User: The target is an IclR-ED domain-containing protein from Isosphaeraceae, possibly just one domain. Where does this nanobody sit on it?

Target: MRLASGKDDTPAKNAASEWSEIRRRMEELGVGRFWVEGEFGGPVTFRCVVPVIGDRAVSQHFEAEGQDLVSAAQDALRRIALWRATEPAS

Starting nanobody: QVKLEESGGGSVQAGGSLRLSCAASGHTYSIYSMGWFRQVPGKEREGVARILTLYDIPWYADSVRDRFTISQDNAKNTVYLQMNSLKLEDTAIYYCTLSKGYNLRTPSPDEVWGQGTQVTVSS

Computed backbone of the complex, before any changes:
């Protein structure tokens, strides 16, 4: 990541800060590996895997699309949170 | 005009390590990917490891995931590929690349390619 001396790329700093918060939420929700894809100017796809509570050998996959990484990831995390709320305790 | 300055590479015995470096200049992109593709003569280029620099998100080909580590030094606009536990199959020309966007696995139409660095692993 490059920020030129005396150059403040404010939209990029906001995106990096928002991403740090998303990483924190991912840890809270137990997200494992994740992947990002998207062409410049096009939609961004976020994919990840989350271990199933009660059976850690099994993982659930989540995928969401958005106009940027933060949006796509937030949508996926929302789906994970909903899934966790309906998942059996054991 | 984007310029990529590559360094590192060379010859090593199997099991050894090498470190590649690539410094980028001549661009002001906020969201871009950098890293390496490699090519064995007679075969198609394949992705090795790349990083989405703004977010510090790495991607690795399955064949290297546990052995190679990509990292960056933002102050130097430089990415590094630490290659450990090298195998004969890792012998190839390694190209530093840069493109706008989020794609890490495949080349984009606007991909910038370095001149390439030979890595040779011998038994």

Expert: The site spans the target's helical residues Ala15, Ala16, Trp19 and Leu69, strand residues including Phe34 and Val36, and the loop from Gly38 to Phe40. All structures and outcomes here are computed predictions, not assay results. Numbering is sequential along each chain, without an antibody scheme, and residues are the binder's unless marked as the target's. Each step is compared with the incumbent, the best design so far.

User: What about Ser30 to Asp, Thr53 to Tyr, Leu54 to Arg and Lys100 to Tyr?

Expert: Ser30 grazes target Ala12, Thr53 has no stable contact, Leu54 lies against target Ala12 and Ala16, and Lys100 against target Phe40. The step is predicted to be deleterious. The pose shifts, and Tyr100 keeps its partner while Arg54 loses both. Charge may suit those alanines poorly, though no mutation is isolated.

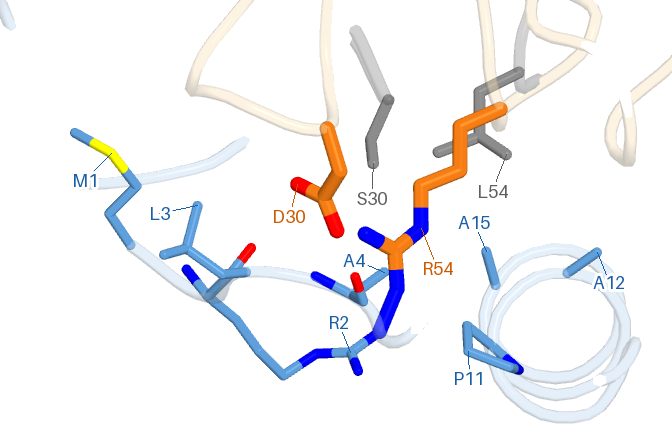
Leu54 to Arg and Ser30 to Asp near target Pro11, Ala12 and Ala15, with old side chains gray, new ones orange and target residues blue. Only one of the repeated predictions is pictured each time, with dashes for its possible hydrogen bonds; a bond that most other predictions lack is treated as absent in the text.

User: Tyr32 to Val, Ile57 to Leu, Tyr102 to Leu and Ser108 to Asn?

Expert: Tyr32 lacks a steady partner, Ile57 meets target Trp19 and Phe34, and Ser108 brushes target Glu39. Tyr102 covers target Val36, Gly38, Val44 and Leu69, with a backbone hydrogen bond to that glycine. The set is predicted to be strongly deleterious. No reliable pose emerges; losing the Tyr102 ring is one possible cause.

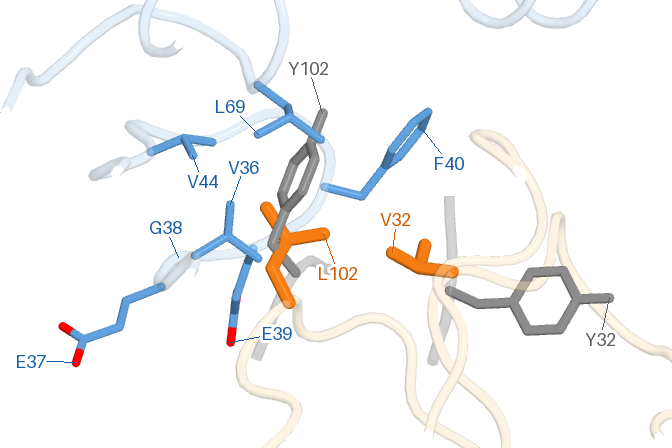
Tyr102 to Leu and Tyr32 to Val, with target Val36, Gly38 and Val44.

User: Lys100 to Arg alone?

Expert: This CDR3 lysine rests on target Phe40. Arginine is predicted to be beneficial and joins the incumbent. It touches the same ring, perhaps stacking better through its flat guanidinium group.

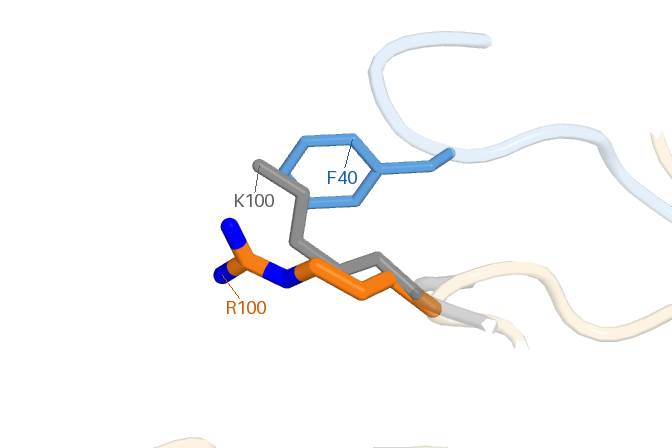
Lys100 to Arg beside target Phe40.

User: Ile31 to Asn with Arg100 to Lys?

Expert: Ile31 has no lasting contact, while Arg100 meets target Phe40. The pair is predicted to be deleterious. The pose moves and neither new residue holds a contact, although Arg105 gains a salt bridge to target Glu37. Undoing the previous gain probably contributes.

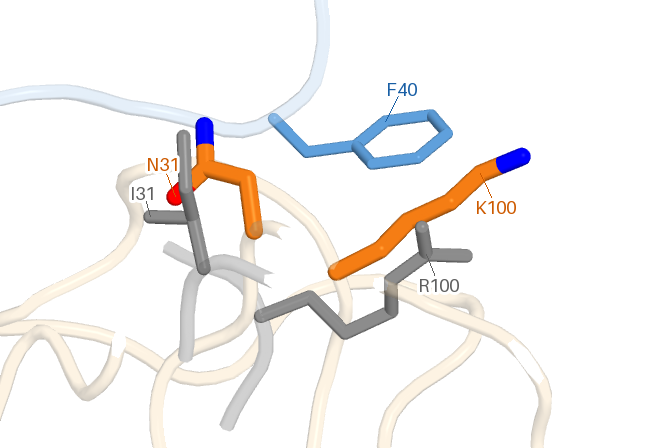
Arg100 to Lys and Ile31 to Asn, with target Phe40.

User: Arg100 to Ile?

Expert: This replacement for the arginine on target Phe40 is predicted to be strongly deleterious. Isoleucine still touches the ring, and Arg105 pairs with target Glu37 but nears the like-charged target Arg47. A short, branched chain may fit poorly, though the contacts hardly explain so large a loss.

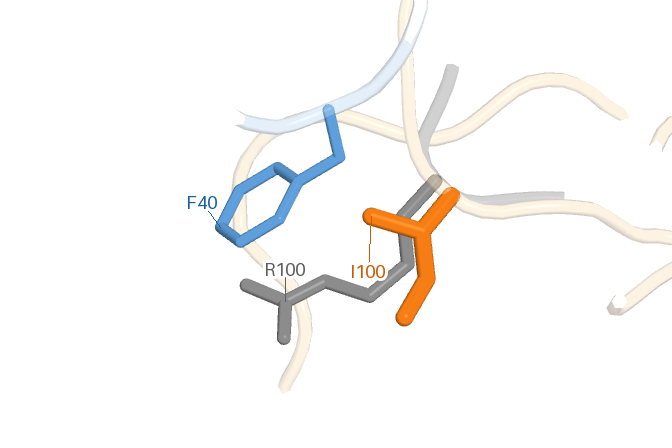
Arg100 to Ile beside target Phe40.

User: Thr28 to Ser, Ile57 to Val, Gly101 to Asn and Asn103 to Arg?

Expert: Thr28 has no stable partner, and Ile57 leans on target Trp19 and Phe34. Gly101 skims the target's Gly38 to Phe40 loop, whose backbone Asn103 hydrogen-bonds. Together they are predicted to be strongly deleterious. The model cannot place the binder confidently, possibly because larger side chains crowd that loop.

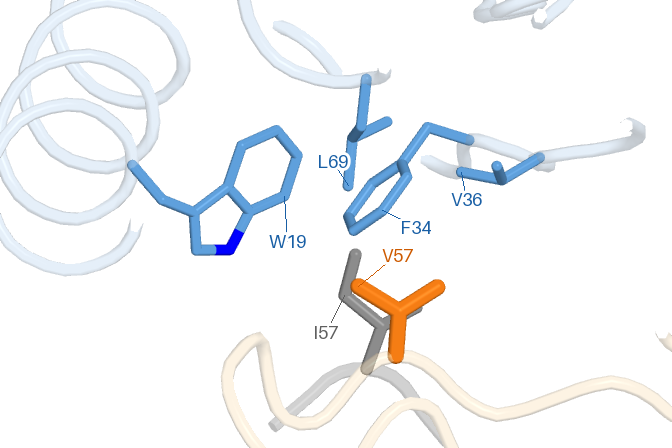
Ile57 to Val near target Trp19 and Phe34.

User: Leu54 to Val and Tyr102 to Asn?

Expert: Leu54 touches target Ala12, while Tyr102 spans target Val36 through Gly38 and Val44. The prediction is strongly deleterious, with no dependable pose. Small, polar asparagine probably cannot replace the ring's packing, but Val54 may contribute too.

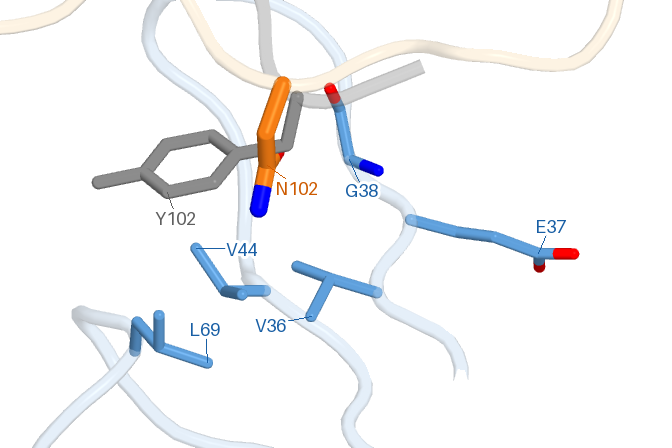
Tyr102 to Asn, laid onto the incumbent's pose, near target Val36, Gly38 and Val44.

User: Ile57 to Glu?

Expert: Ile57, in CDR2, sits against target Trp19 and Phe34. Glutamate is predicted to be deleterious. In a shifted pose it keeps both contacts, hydrogen-bonds to target Trp19 and forms a salt bridge with target Arg23. Stripping water from a charge on this aromatic patch may cost more than those bonds repay.

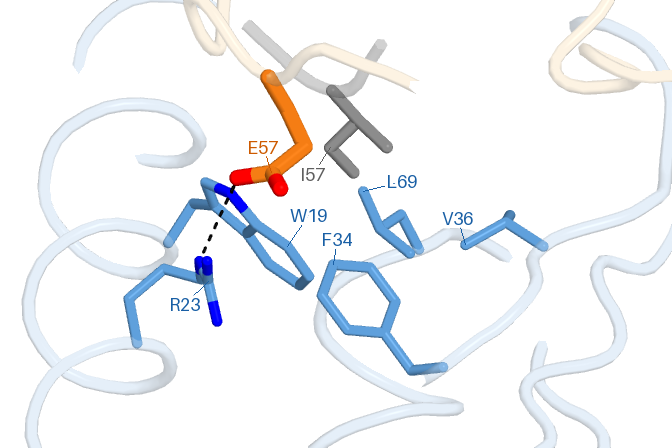
Ile57 to Glu among target Trp19, Arg23 and Phe34.

User: Ser30 to Arg and Gly101 to Ala?

Expert: Both make only glancing contact, Ser30 with target Ala12 and Gly101 with target Gly38 through Phe40. The pair is predicted to be strongly deleterious, leaving the pose unresolved. Glycine may allow a close approach or an unusual backbone bend, though Arg30 could also be responsible.

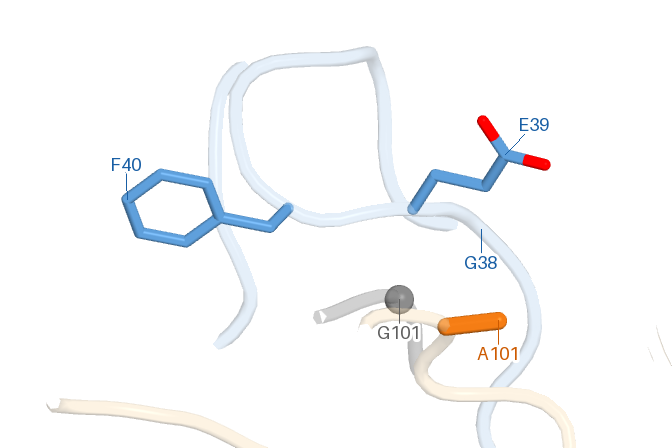
Gly101 to Ala beside target Gly38, Glu39 and Phe40.

User: Leu54 to Val, Arg100 to Tyr, Tyr102 to Lys and Asn103 to Leu?

Expert: Leu54 meets target Ala12, and the other three line the target stretch from Val36 to Phe40. This step is predicted to be strongly deleterious. No trustworthy pose remains, plausibly because the Tyr102 ring and the Asn103 hydrogen bond disappear together.

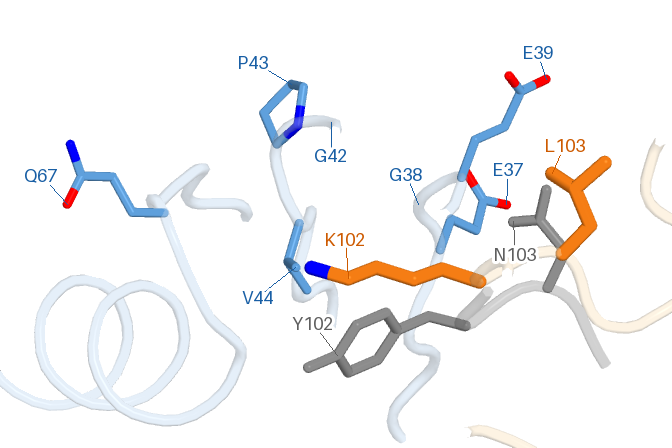
Tyr102 to Lys and Asn103 to Leu, laid onto the incumbent's pose, near target Glu37, Gly38 and Glu39.

User: Pro109 to Asn and Asp110 to Asn?

Expert: These CDR3 residues graze target Glu39 and Phe40, respectively. The mutations are predicted to be beneficial, and both are kept. Asn109 packs against target Glu39 and hydrogen-bonds to it through the backbone, while Asn110 stays peripheral. Asn103 gains a backbone bond to target Gly38, and Arg105 and Thr106 bond to target Glu37. Replacing proline frees a backbone NH, and removing aspartate may ease repulsion from the glutamates; either could help.

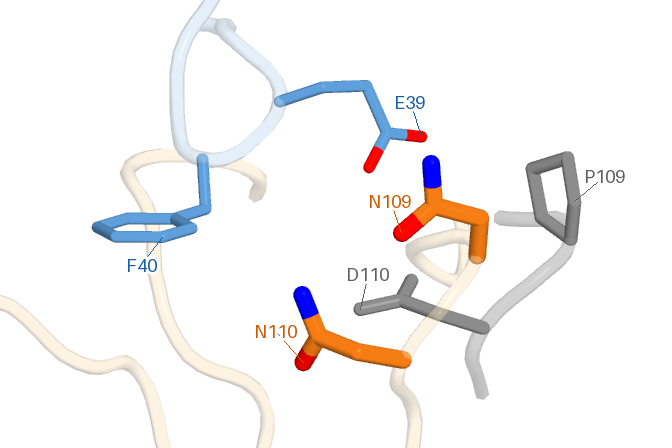
Pro109 to Asn and Asp110 to Asn, with target Glu39 and Phe40.

User: Ile31 to Asn and Pro58 to Ile?

Expert: Neither steadily touches the target. The combination is predicted to be strongly deleterious. The binder shifts, Asn31 reaches target Phe40, and hydrogen bonds from Asn103 and Arg105 to target Glu37 through Glu39 are lost, which may explain the decline.

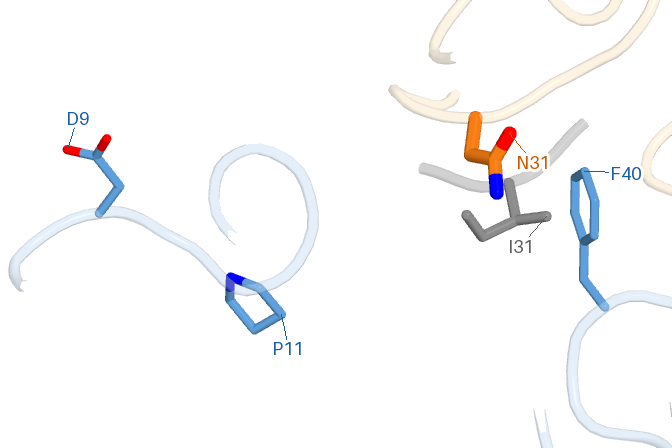
Ile31 to Asn near target Asp9, Pro11 and Phe40.

User: Ile31 to Asn and Pro58 to Ile, plus Ser33 to Ile and Leu54 to Phe?

Expert: Only Leu54 has a steady partner, now target Ala15. The set is predicted to be beneficial, so all four enter the incumbent. Phe54 covers target Pro11, Ala15 and Ala16, and Asn31 also meets that proline; neither isoleucine makes stable contact. The two added mutations reverse the previous outcome, plausibly through the ring's broader packing, though Ile33 may help indirectly.

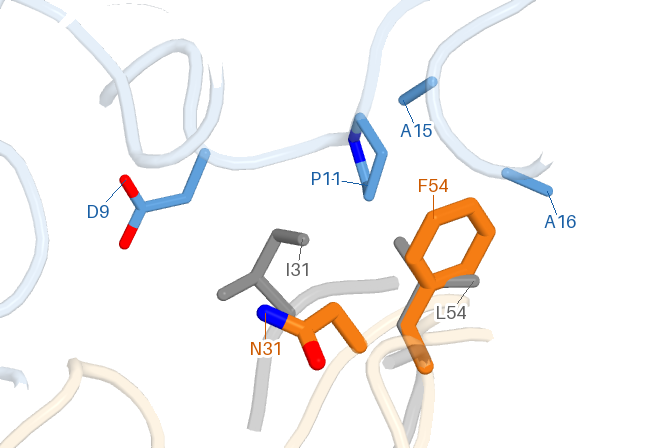
Leu54 to Phe and Ile31 to Asn, with target Pro11, Ala15 and Ala16.

User: Arg100 to Phe?

Expert: Arg100 still lies on target Phe40. The swap is predicted to be neutral, and arginine stays. Phenylalanine keeps the contact, suggesting that a flat surface matters more here than charge.

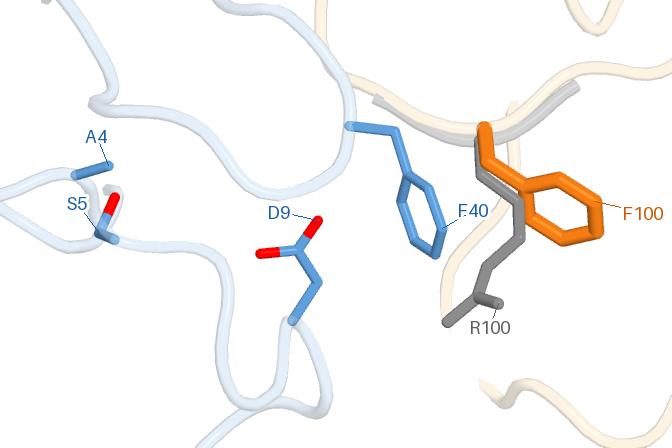
Arg100 to Phe near target Asp9 and Phe40.

User: Phe54 to Ser?

Expert: The ring covers target Pro11, Ala15 and Ala16. Serine is predicted to be deleterious. It merely brushes target Thr10, and Asn31 loses target Pro11, supporting a role for nonpolar bulk at position 54.

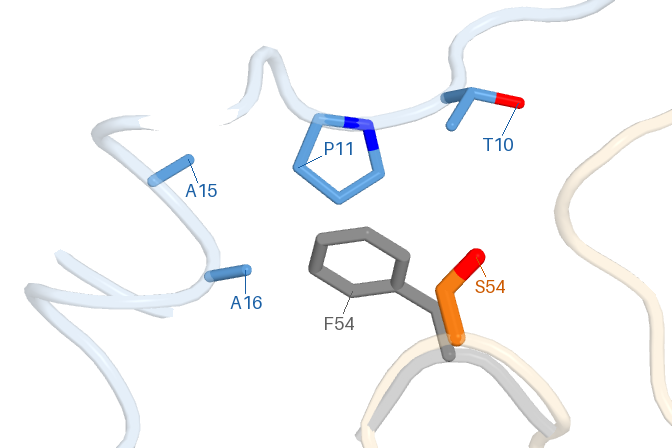
Phe54 to Ser, with target Thr10, Pro11, Ala15 and Ala16.

User: Arg100 to Met, Gly101 to Trp, Tyr102 to Phe and Asn103 to Tyr?

Expert: This segment follows target Val36 through Phe40, hydrogen-bonding to target Gly38 and Glu39. Rewriting it is predicted to be strongly deleterious. Placement becomes uncertain, perhaps because the added bulk cannot fit against the loop.

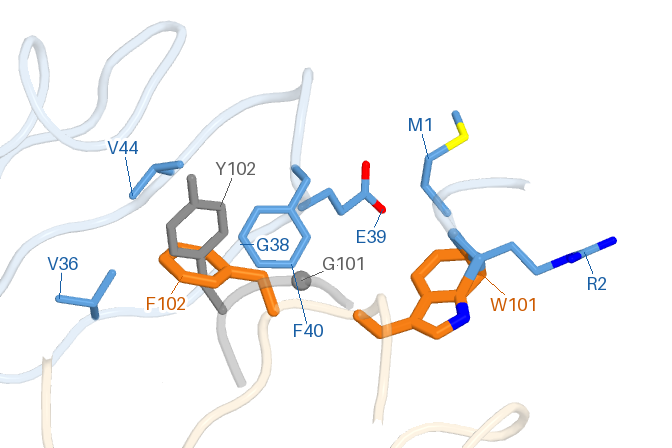
Tyr102 to Phe and Gly101 to Trp near target Val36, Gly38 and Phe40.

User: Tyr55 to Ile?

Expert: Tyr55, in CDR2, nestles against target Trp19 and Leu69, with a backbone hydrogen bond to the tryptophan. This single mutation is predicted to be strongly deleterious, and no convincing pose survives. Isoleucine is hydrophobic too, so the ring's shape and reach probably matter.

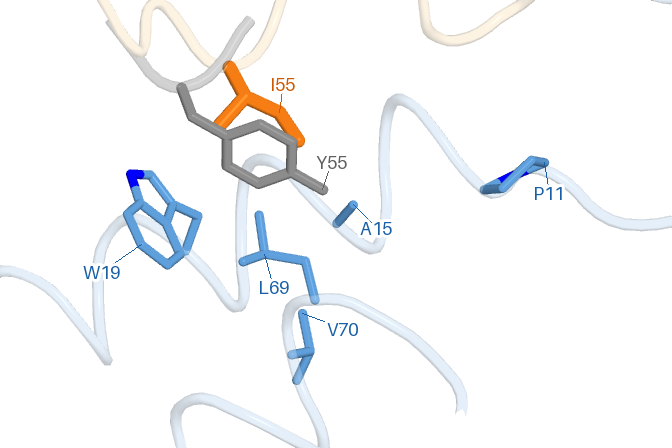
Tyr55 to Ile beside target Trp19 and Leu69.

User: Thr28 to Ser, Phe54 to Ile, Tyr55 to Arg and Ile57 to Val?

Expert: Thr28 has no firm contact, while the others cover the target's nonpolar surface, including Ala15, Trp19 and Phe34. The step is predicted to be strongly deleterious. The pose is again unreliable, probably reflecting the loss of two rings from CDR2.

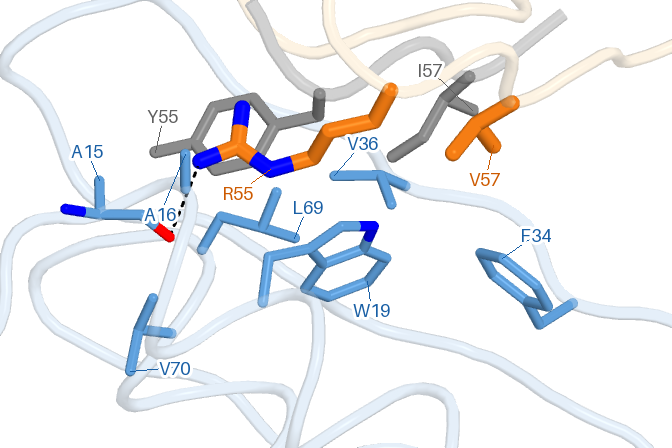
Tyr55 to Arg and Ile57 to Val, with target Trp19, Phe34 and Leu69.

User: Which design comes out best?

Expert: It carries Ile31 to Asn, Ser33 to Ile, Leu54 to Phe, Pro58 to Ile, Lys100 to Arg, Pro109 to Asn and Asp110 to Asn. It is predicted to be far better than the start, with a confidently modelled interface.

Final nanobody: QVKLEESGGGSVQAGGSLRLSCAASGHTYSNYIMGWFRQVPGKEREGVARILTFYDIIWYADSVRDRFTISQDNAKNTVYLQMNSLKLEDTAIYYCTLSRGYNLRTPSNNEVWGQGTQVTVSS

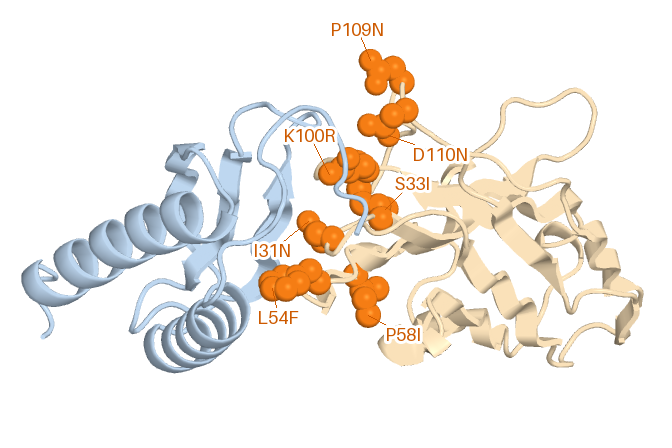
The final complex, with the target pale blue, the binder pale orange and side chains that differ from the start as orange spheres.

User: What does this target want from a binder?

Expert: The predictions favor a hydrophobic CDR2: Phe54 over target Pro11, Ala15 and Ala16, Tyr55 against target Trp19 and Leu69, and Ile57 on target Trp19 and Phe34. In CDR3, they favor a flat side chain at 100, arginine or phenylalanine, on target Phe40. They also favor keeping Gly101, Tyr102 and Asn103 along the target's strand and loop, with neutral asparagines at 109 and 110, although that evidence comes from grouped mutations.

They disfavor serine at 54, isoleucine at 55 or 100, and glutamate at 57, even when it brings a salt bridge.